# Designing a minibinder against OsmC

The target is osmotically inducible protein OsmC.

Target sequence: MANLLENDITGSIGTQKYLCKISWRNGEFLMDEPESIEGKDLGPDPYTTLLASLAGCTLSTLRMYIDRKGWDIPEINIVLNMSQENSPELETTISRSLSFSTEISDEQKERLLLIAEKCPVSKILKNKITINTQL

Starting binder sequence: GNEENEDEGLNEDQQDALFGILREEIFRLAALVADLERRLRQLRRDIRRKRREGATEQDVEDKRTEAADIRRRLVVARRELRRAQRRIRQ

Predicted starting complex, target first:
């Protein structure tokens, strides 16, 4: 069983609340928290970054599908948020809304909604996830 | 004779399922190719630096061996990526 990424992503945090430096194959980016909890807002928070990964995966998947079909839909827009409910177990709901720069048919809408569910990040989030933690 | 491409016998739902499989494969292979290319560039830079510092060929042998392995893996991964990209466009 092989990793999805050839190289691990890595991260570190020092004493500055809550600046994280995340390294990946071609560089690094920052994560942080808003000033309301003593961060400095120097990068996206973890919830934003989780949703951003879904946004990028959804958009690129739809772009590939639209191009395969030969449809003239030049711009795809997405709005994402999530909510959680804790009764009796934690449940998370992610809302994902799509819009397009061009009028599209009912058939196109139906297919694009189904294809959005096929992006790899959507499939990961909708199936069992195991997180192993070790020191 | 005339050859149908593998996708012509599929209804639209089956074609969309195949699209999903190819989409996942393209993401995996694209990441693999990018990682290998980055590592190869790094190994080449390290070898050049050590040679400027006076290293012999024996001194850089393990890095040269790793670079050769990465080149072999890149040939395979790039070929598979191109194949998946062609199929997803059909």
């Amino acid at each position: 069983m092989a990793n999805l990424l050839e190289n691990d992503i890595t991260g570190s945090i020092g004493t500055q609340k809550y600046l994280c430096k995340i390294s990946w194959r071609n560089g690094e980016f920052l994560m942080d928290e808003p000033e309301s909890i003593e961060g400095k807002d120097l990068g996206p928070d973890p919830y934003t970054t989780l949703l951003a990964s879904l946004a990028g995966c959804t958009l690129s998947t739809l772009r590939m599908y639209i191009d395969r079909k030969g449809w003239d839909i030049p711009e795809i827009n997405i709005v994402l948020n999530m909510s959680q409910e804790n009764s009796p177990e934690l449940e998370t709901t992610i809302s994902r809304s799509l819009s397009f720069s061009t009028e599209i048919s009912d058939e196109q809408k139906e297919r694009l909604l189904l294809i959005a569910e096929k992006c790899p990040v959507s499939k990961i989030l909708k199936n069992k996830i195991t997180i192993n933690t070790q020191l | 004779g005339n050859e149908e491409n593998e996708d012509e016998g599929l209804n639209e739902d089956q074609q969309d399922a195949l699209f999903g499989i190819l989409r996942e494969e393209i993401f995996r292979l694209a990441a693999l190719v990018a990682d290998l290319e980055r590592r190869l560039r790094q190994l080449r830079r390290d070898i050049r630096r050590k040679r400027r510092e006076g290293a012999t060929e024996q001194d850089v042998e393990d890095k040269r061996t790793e670079a050769a392995d990465i080149r072999r893996r890149l040939v395979v991964a790039r070929r598979e990526l191109r194949r998946a990209q062609r199929r997803i466009r059909q």

All structures and binding outcomes described here are computational predictions, not measurements.

## The binder's C-terminus and the flanks of helix 1

Here's what Q90D does to this binder: it leaves predicted affinity about the same. Gln90, the binder's C-terminal residue, only grazes the target's Arg68, and Asp90 does likewise. An acid could pair with arginine, but no salt bridge appears, perhaps because a chain end moves freely. The starting design remains the reference, the best design so far, from which each variant is made.

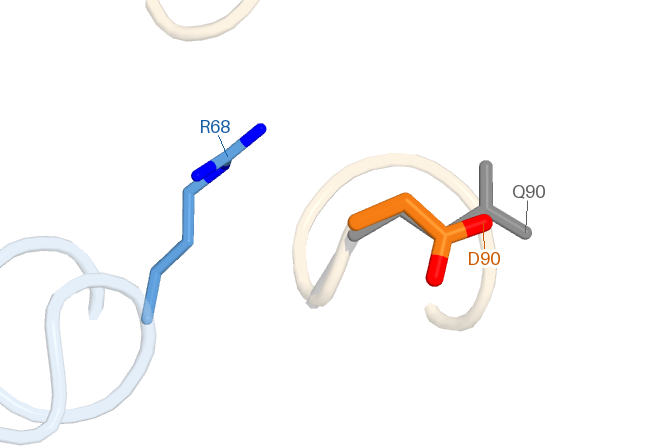
Q90D beside target Arg68, with the old side chain in gray, the new one in orange and the target in blue. Throughout, dashed lines are the polar contacts of just the one model drawn; the description keeps to bonds found in a majority of the models.

Benchmarked against the reference, the variant with D35S and R38F ranks about equally for predicted binding. On binder helix 1, Asp35 forms a salt bridge with target Arg25 and hydrogen bonds to the backbone of target Glu6 and Asn7. Ser35 gives up the bridge but still touches Glu6 and bonds to Asn7. Phe38 lies against Arg25 as Arg38 does, though it cannot hydrogen bond to that residue's backbone. The remaining contacts seem sufficient, but neither mutation is kept.

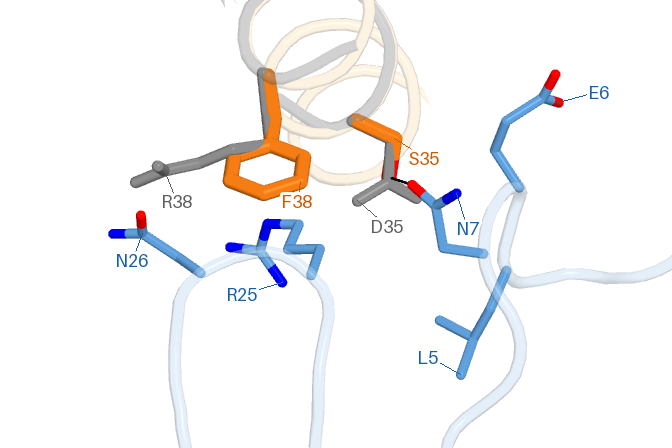
D35S and R38F with target Glu6, Asn7, Arg25 and Asn26.

With E12D, modelled binding is essentially unaffected. Glu12, early in binder helix 1, rests on target Arg111 and forms salt bridges with it and Lys69. The shorter Asp12 loses these contacts and stays near the like charge of target Glu107, while binder Asp35 loses its bond to the target's Asn7 backbone. Evidently these interactions count for little here. The reference stands.

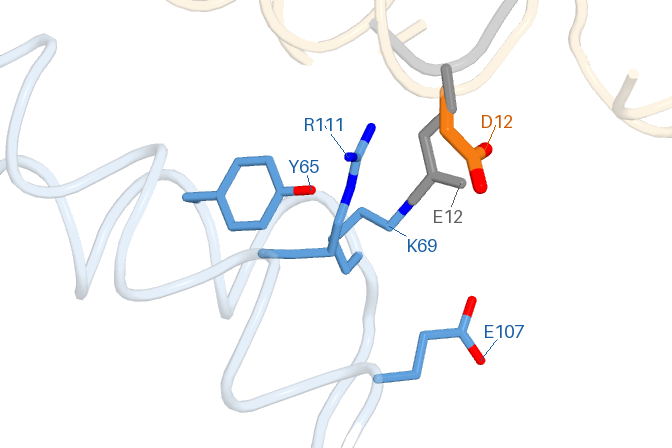
E12D with target Tyr65, Lys69, Glu107 and Arg111.

R38G leaves the computed affinity roughly where it is. Glycine has no side chain to reach target Arg25, so binder position 38 loses both its packing and its hydrogen bond. Together with the phenylalanine variant, this suggests that the position contributes little. The reference keeps Arg38.

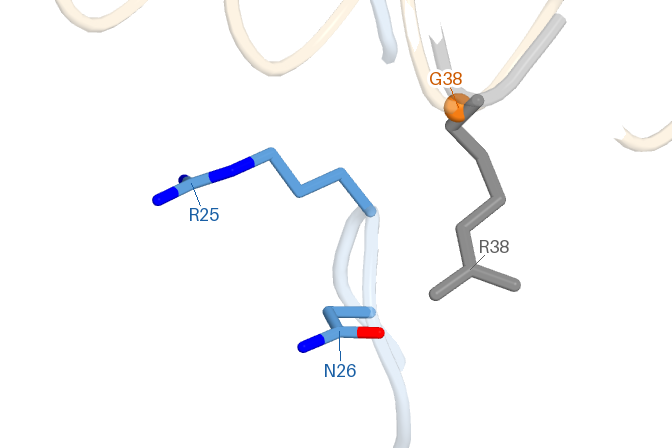
R38G with target Arg25 and Asn26.

## The helical face around target Tyr65 and Arg111

Against the reference, the variant with F19Y and D35S ranks lower for predicted binding and is set aside. Phe19, on binder helix 1, nestles among target Thr61, Met64, Tyr65, Arg68 and Ile115. The variant cannot be placed reliably on the target, so its contacts are unknown. Since Ser35 is tolerated alongside R38F, suspicion falls on Tyr19, whose added hydroxyl may fit poorly in this largely nonpolar site.

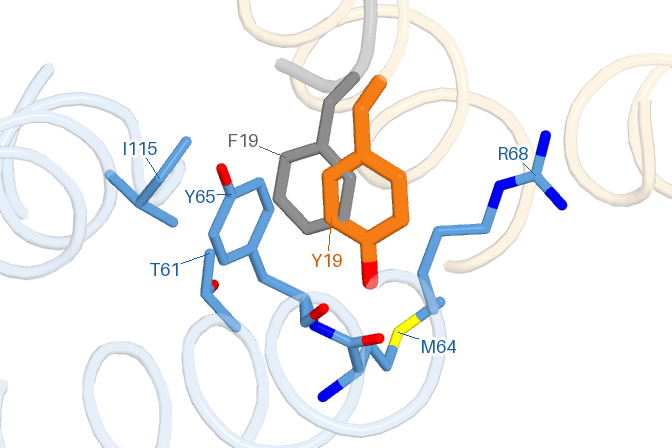
F19Y among target Thr61, Met64, Tyr65, Arg68 and Ile115.

When D13Q and I88Q come together, predicted binding suffers. In the reference, binder Asp13 on helix 1 pairs with target Arg111, and the backbone of Ile88 on helix 2 hydrogen bonds to target Arg68. Glutamine removes the charge at one position and replaces a hydrophobic side chain at the other. With no dependable model of the complex, either could be responsible, and both are dropped.

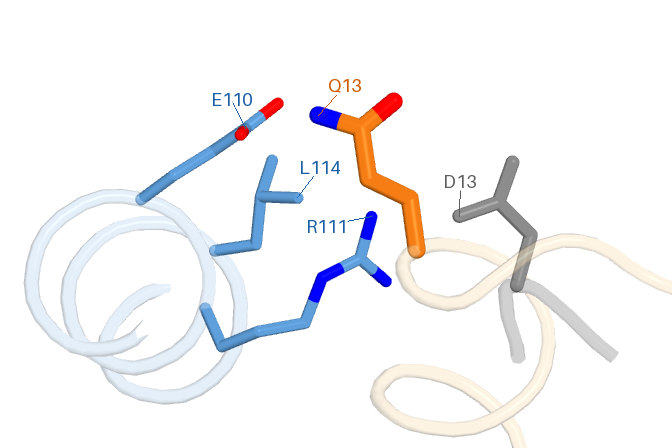
D13Q, with the variant laid onto the earlier design's pose, near target Glu110, Arg111 and Leu114.

Here's what F19R and R73Q do together: they lower the expected affinity. The first puts a charge where binder Phe19 meets target Met64, Tyr65 and Ile115. The second removes the charge that lets Arg73, on binder helix 2, pair with target Glu6. Both are plausible costs, but the variant's binding geometry is uncertain and their effects cannot be separated. Neither is kept.

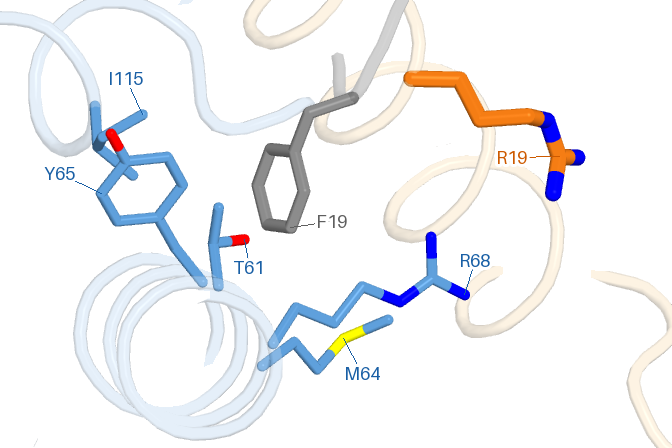
F19R among target Thr61, Met64, Tyr65, Arg68 and Ile115.

Compared with the reference, the variant with F19L and R23H ranks lower for modelled binding. Binder Arg23, a helical turn beyond Phe19, hydrogen bonds to target Ser60 and Thr61 and lies against Thr61, Met64 and Pro120. Histidine may not reproduce those bonds, and leucine lacks phenylalanine's broad ring. No trustworthy bound arrangement emerges to test either idea, and the reference is unchanged.

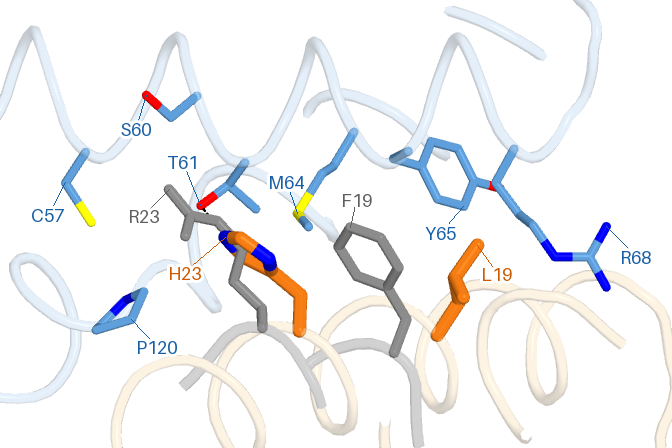
R23H and F19L with target residues including Ser60, Thr61, Met64, Tyr65 and Pro120.

In the case of D16S with D35Q, computed binding weakens. Asp16, on binder helix 1, hydrogen bonds to target Tyr65, touches Tyr65 and Ile115, and forms a salt bridge with Arg111. Serine is shorter and uncharged, while Gln35 also gives up the charge that pairs with target Arg25. Serine's tolerance at 35 hints that position 16 matters more, but neither mutation is isolated and the new contacts are unresolved. Both are discarded.

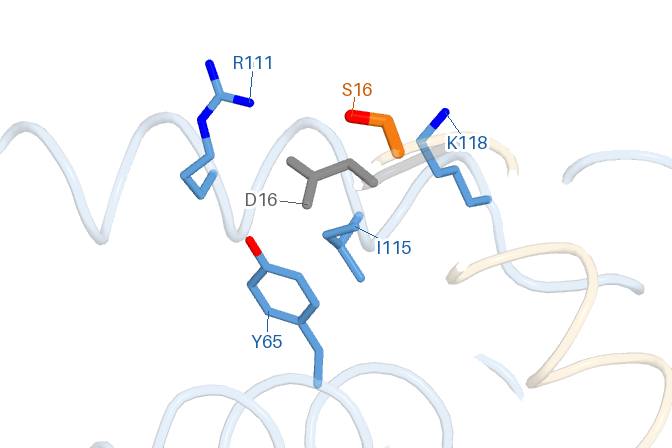
D16S, with the variant overlaid on the earlier design's pose, near target Tyr65, Arg111, Ile115 and Lys118.

Combining E12K with D16E lowers this binder's predicted affinity. Lys12 reverses the charge facing target Lys69 and Arg111, which may cause repulsion. Glu16 stays acidic, but its extra length could upset the fit of binder Asp16 against target Tyr65 and Arg111. The modelled complex is too uncertain to distinguish these causes, and the pair is not carried forward.

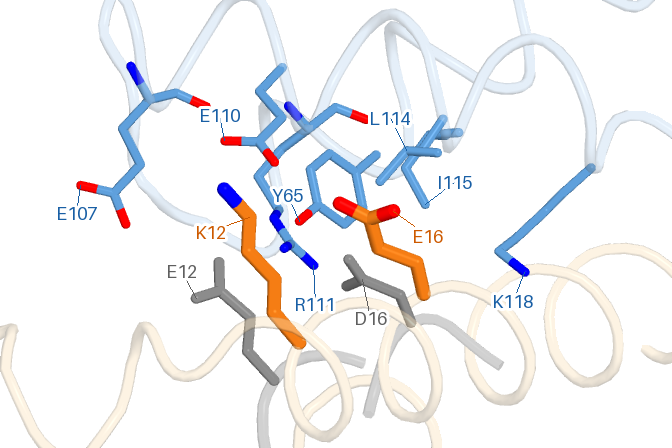
D16E and E12K, laid onto the earlier design's pose, with target residues including Tyr65, Glu107, Arg111 and Ile115.

Set beside the reference, the variant with E12R and D13L ranks lower for predicted binding and is dropped. Binder Glu12 and Asp13 both pair with target Arg111, and neither arginine nor leucine can do so. There is no reliable placement to inspect, but making this acidic stretch more positive probably reduces its attraction to the target's basic residues.

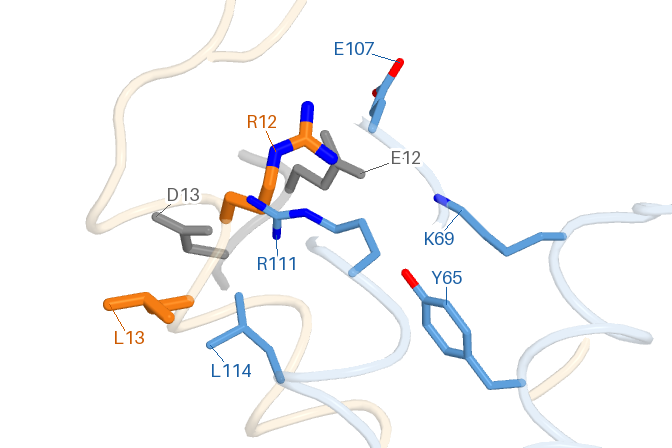
E12R and D13L, superimposed on the earlier design's pose, with target Tyr65, Lys69, Glu107, Arg111 and Leu114.

## The target's N-terminal loop, Lys118 and Arg68

As for D35S alone, predicted binding is about the same. Binder Ser35 again touches target Glu6 and hydrogen bonds to Asn7, without the salt bridge to Arg25. That bridge appears dispensable, which strengthens the case that F19Y causes the loss when those two mutations are paired. The reference retains Asp35.

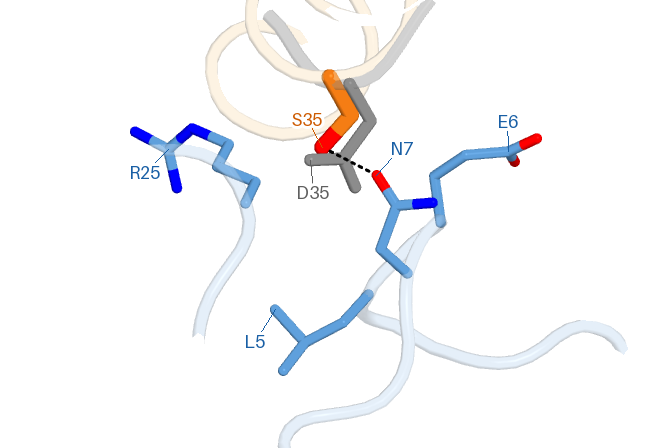
D35S with target Leu5, Glu6, Asn7 and Arg25.

Here's what A17E does: it raises the predicted affinity. Ala17, on binder helix 1, scarcely reaches target Lys118, whereas the longer, negatively charged Glu17 forms a salt bridge with it. Farther along the helix, binder Asp35 also gains a hydrogen bond to target Asn7. The new charge pair is the likeliest explanation, and this variant becomes the reference.

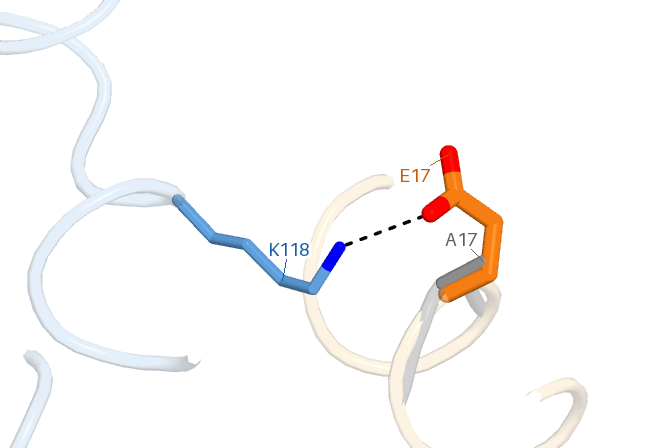
A17E beside target Lys118.

Benchmarked against this reference, the variant with D7W and D35S ranks higher for modelled binding. Asp7, in the binder's N-terminal loop, has no lasting contact with the target, but Trp7 lies against target Arg68, and a large aromatic ring is a good partner for arginine. Ser35 makes the same contacts as before. Elsewhere, binder Glu12 loses its bridge to target Lys69, and binder Phe19 no longer touches Arg68. Because D35S alone is neutral in the starting design, Trp7 probably supplies the gain. Both mutations join A17E in the reference.

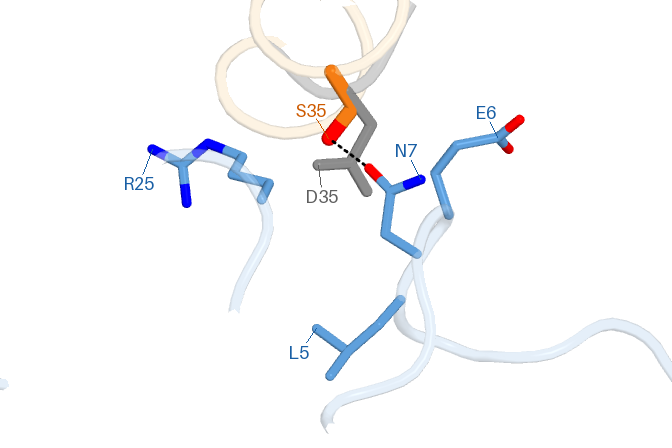
D35S near target Leu5, Glu6, Asn7 and Arg25.

With L36Q, computed binding suffers. Leu36, on binder helix 1, rests against target Glu6, while Gln36 makes no persistent target contact. Even glutamate has a nonpolar stem that leucine can cover, so losing that packing may explain the decline. Leu36 stays.

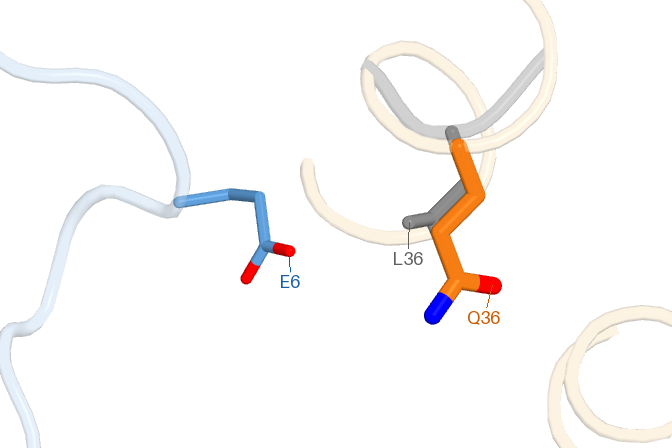
L36Q beside target Glu6.

## The surface around target Thr61 and Met64

R23N raises this binder's expected affinity. The compact, neutral Asn23 keeps a hydrogen bond to target Thr61 and packing against Thr61 and Met64, but loses arginine's bond to Ser60 and its contact with Pro120. The contacts alone do not explain the gain. One possibility is that a small amide bonds here without the cost of confining a long, charged side chain. This variant becomes the reference.

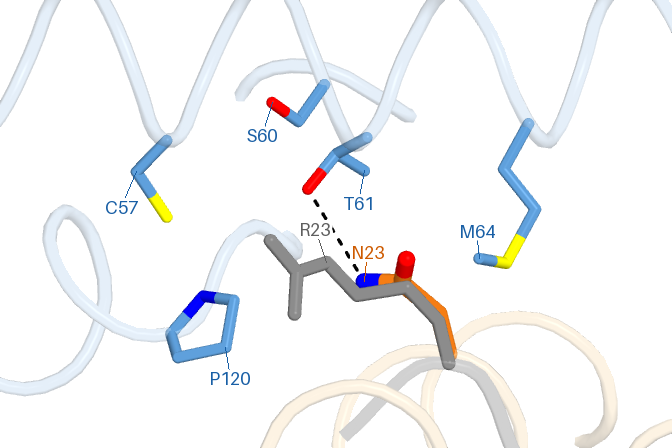
R23N with target Cys57, Ser60, Thr61, Met64 and Pro120.

Against the reference, the variant with W7E and F19M ranks far lower for predicted binding. It removes the binder's Trp7 ring from target Arg68 and its Phe19 ring from target Thr61, Met64, Tyr65 and Ile115. Glutamate could in principle pair with arginine, and methionine is hydrophobic, yet no convincing complex is predicted. Lost aromatic packing is a reasonable explanation, though each mutation's share is unknown. Neither is kept.

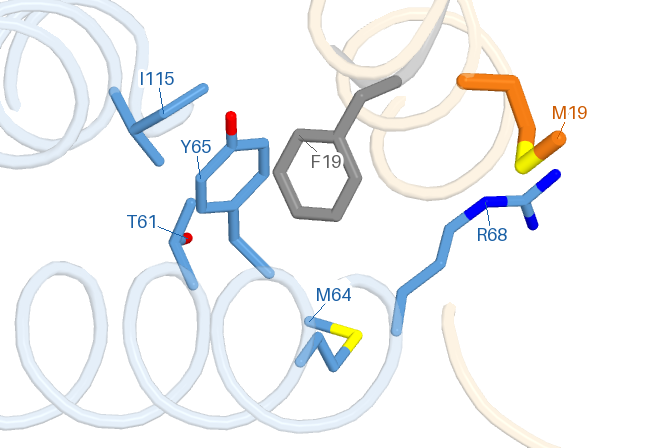
F19M among target Thr61, Met64, Tyr65, Arg68 and Ile115.

## The whole interface

The best design overall carries D7W, A17E, R23N and D35S. It ranks far above the start for predicted binding, and its interface is modelled with confidence.

Final binder sequence: GNEENEWEGLNEDQQDELFGILNEEIFRLAALVASLERRLRQLRRDIRRKRREGATEQDVEDKRTEAADIRRRLVVARRELRRAQRRIRQ

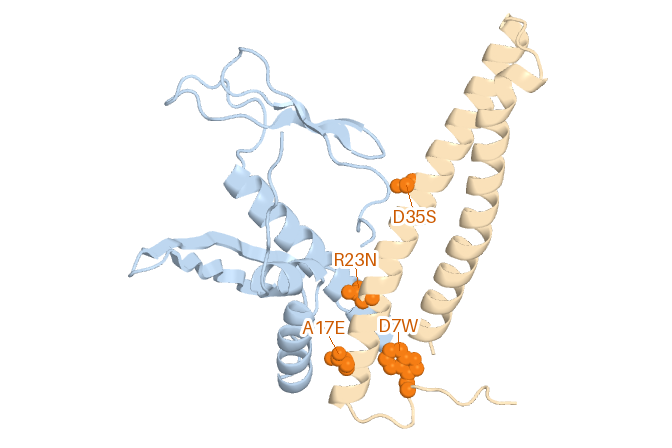
The final complex, with the target in pale blue, the binder in pale orange and side chains that differ from the start as orange spheres.

The predictions favor a binder helix that brings nonpolar side chains to the target's Thr61, Met64, Tyr65 and Ile115. Binder Phe19 spans this patch, with Ile26 and Phe27 also meeting Met64. At binder position 23, asparagine bonded to target Thr61 is preferred over arginine. Away from the patch, the models favor an aromatic ring at binder position 7 against target Arg68, and leucine at 36 against target Glu6.

They also favor acids facing the target's basic residues: binder Asp13 and Asp16 with Arg111, Glu17 with Lys118, and Glu24, which is never varied, with Lys123. Some contacts appear optional, since the binder tolerates aspartate at 12, serine at 35, and glycine or phenylalanine at 38.

The predictions argue against glutamine at binder position 36. They also discourage replacing Phe19, putting a positive charge at 12, or disturbing Asp13 and Asp16, although those cautions rest on variants with paired mutations.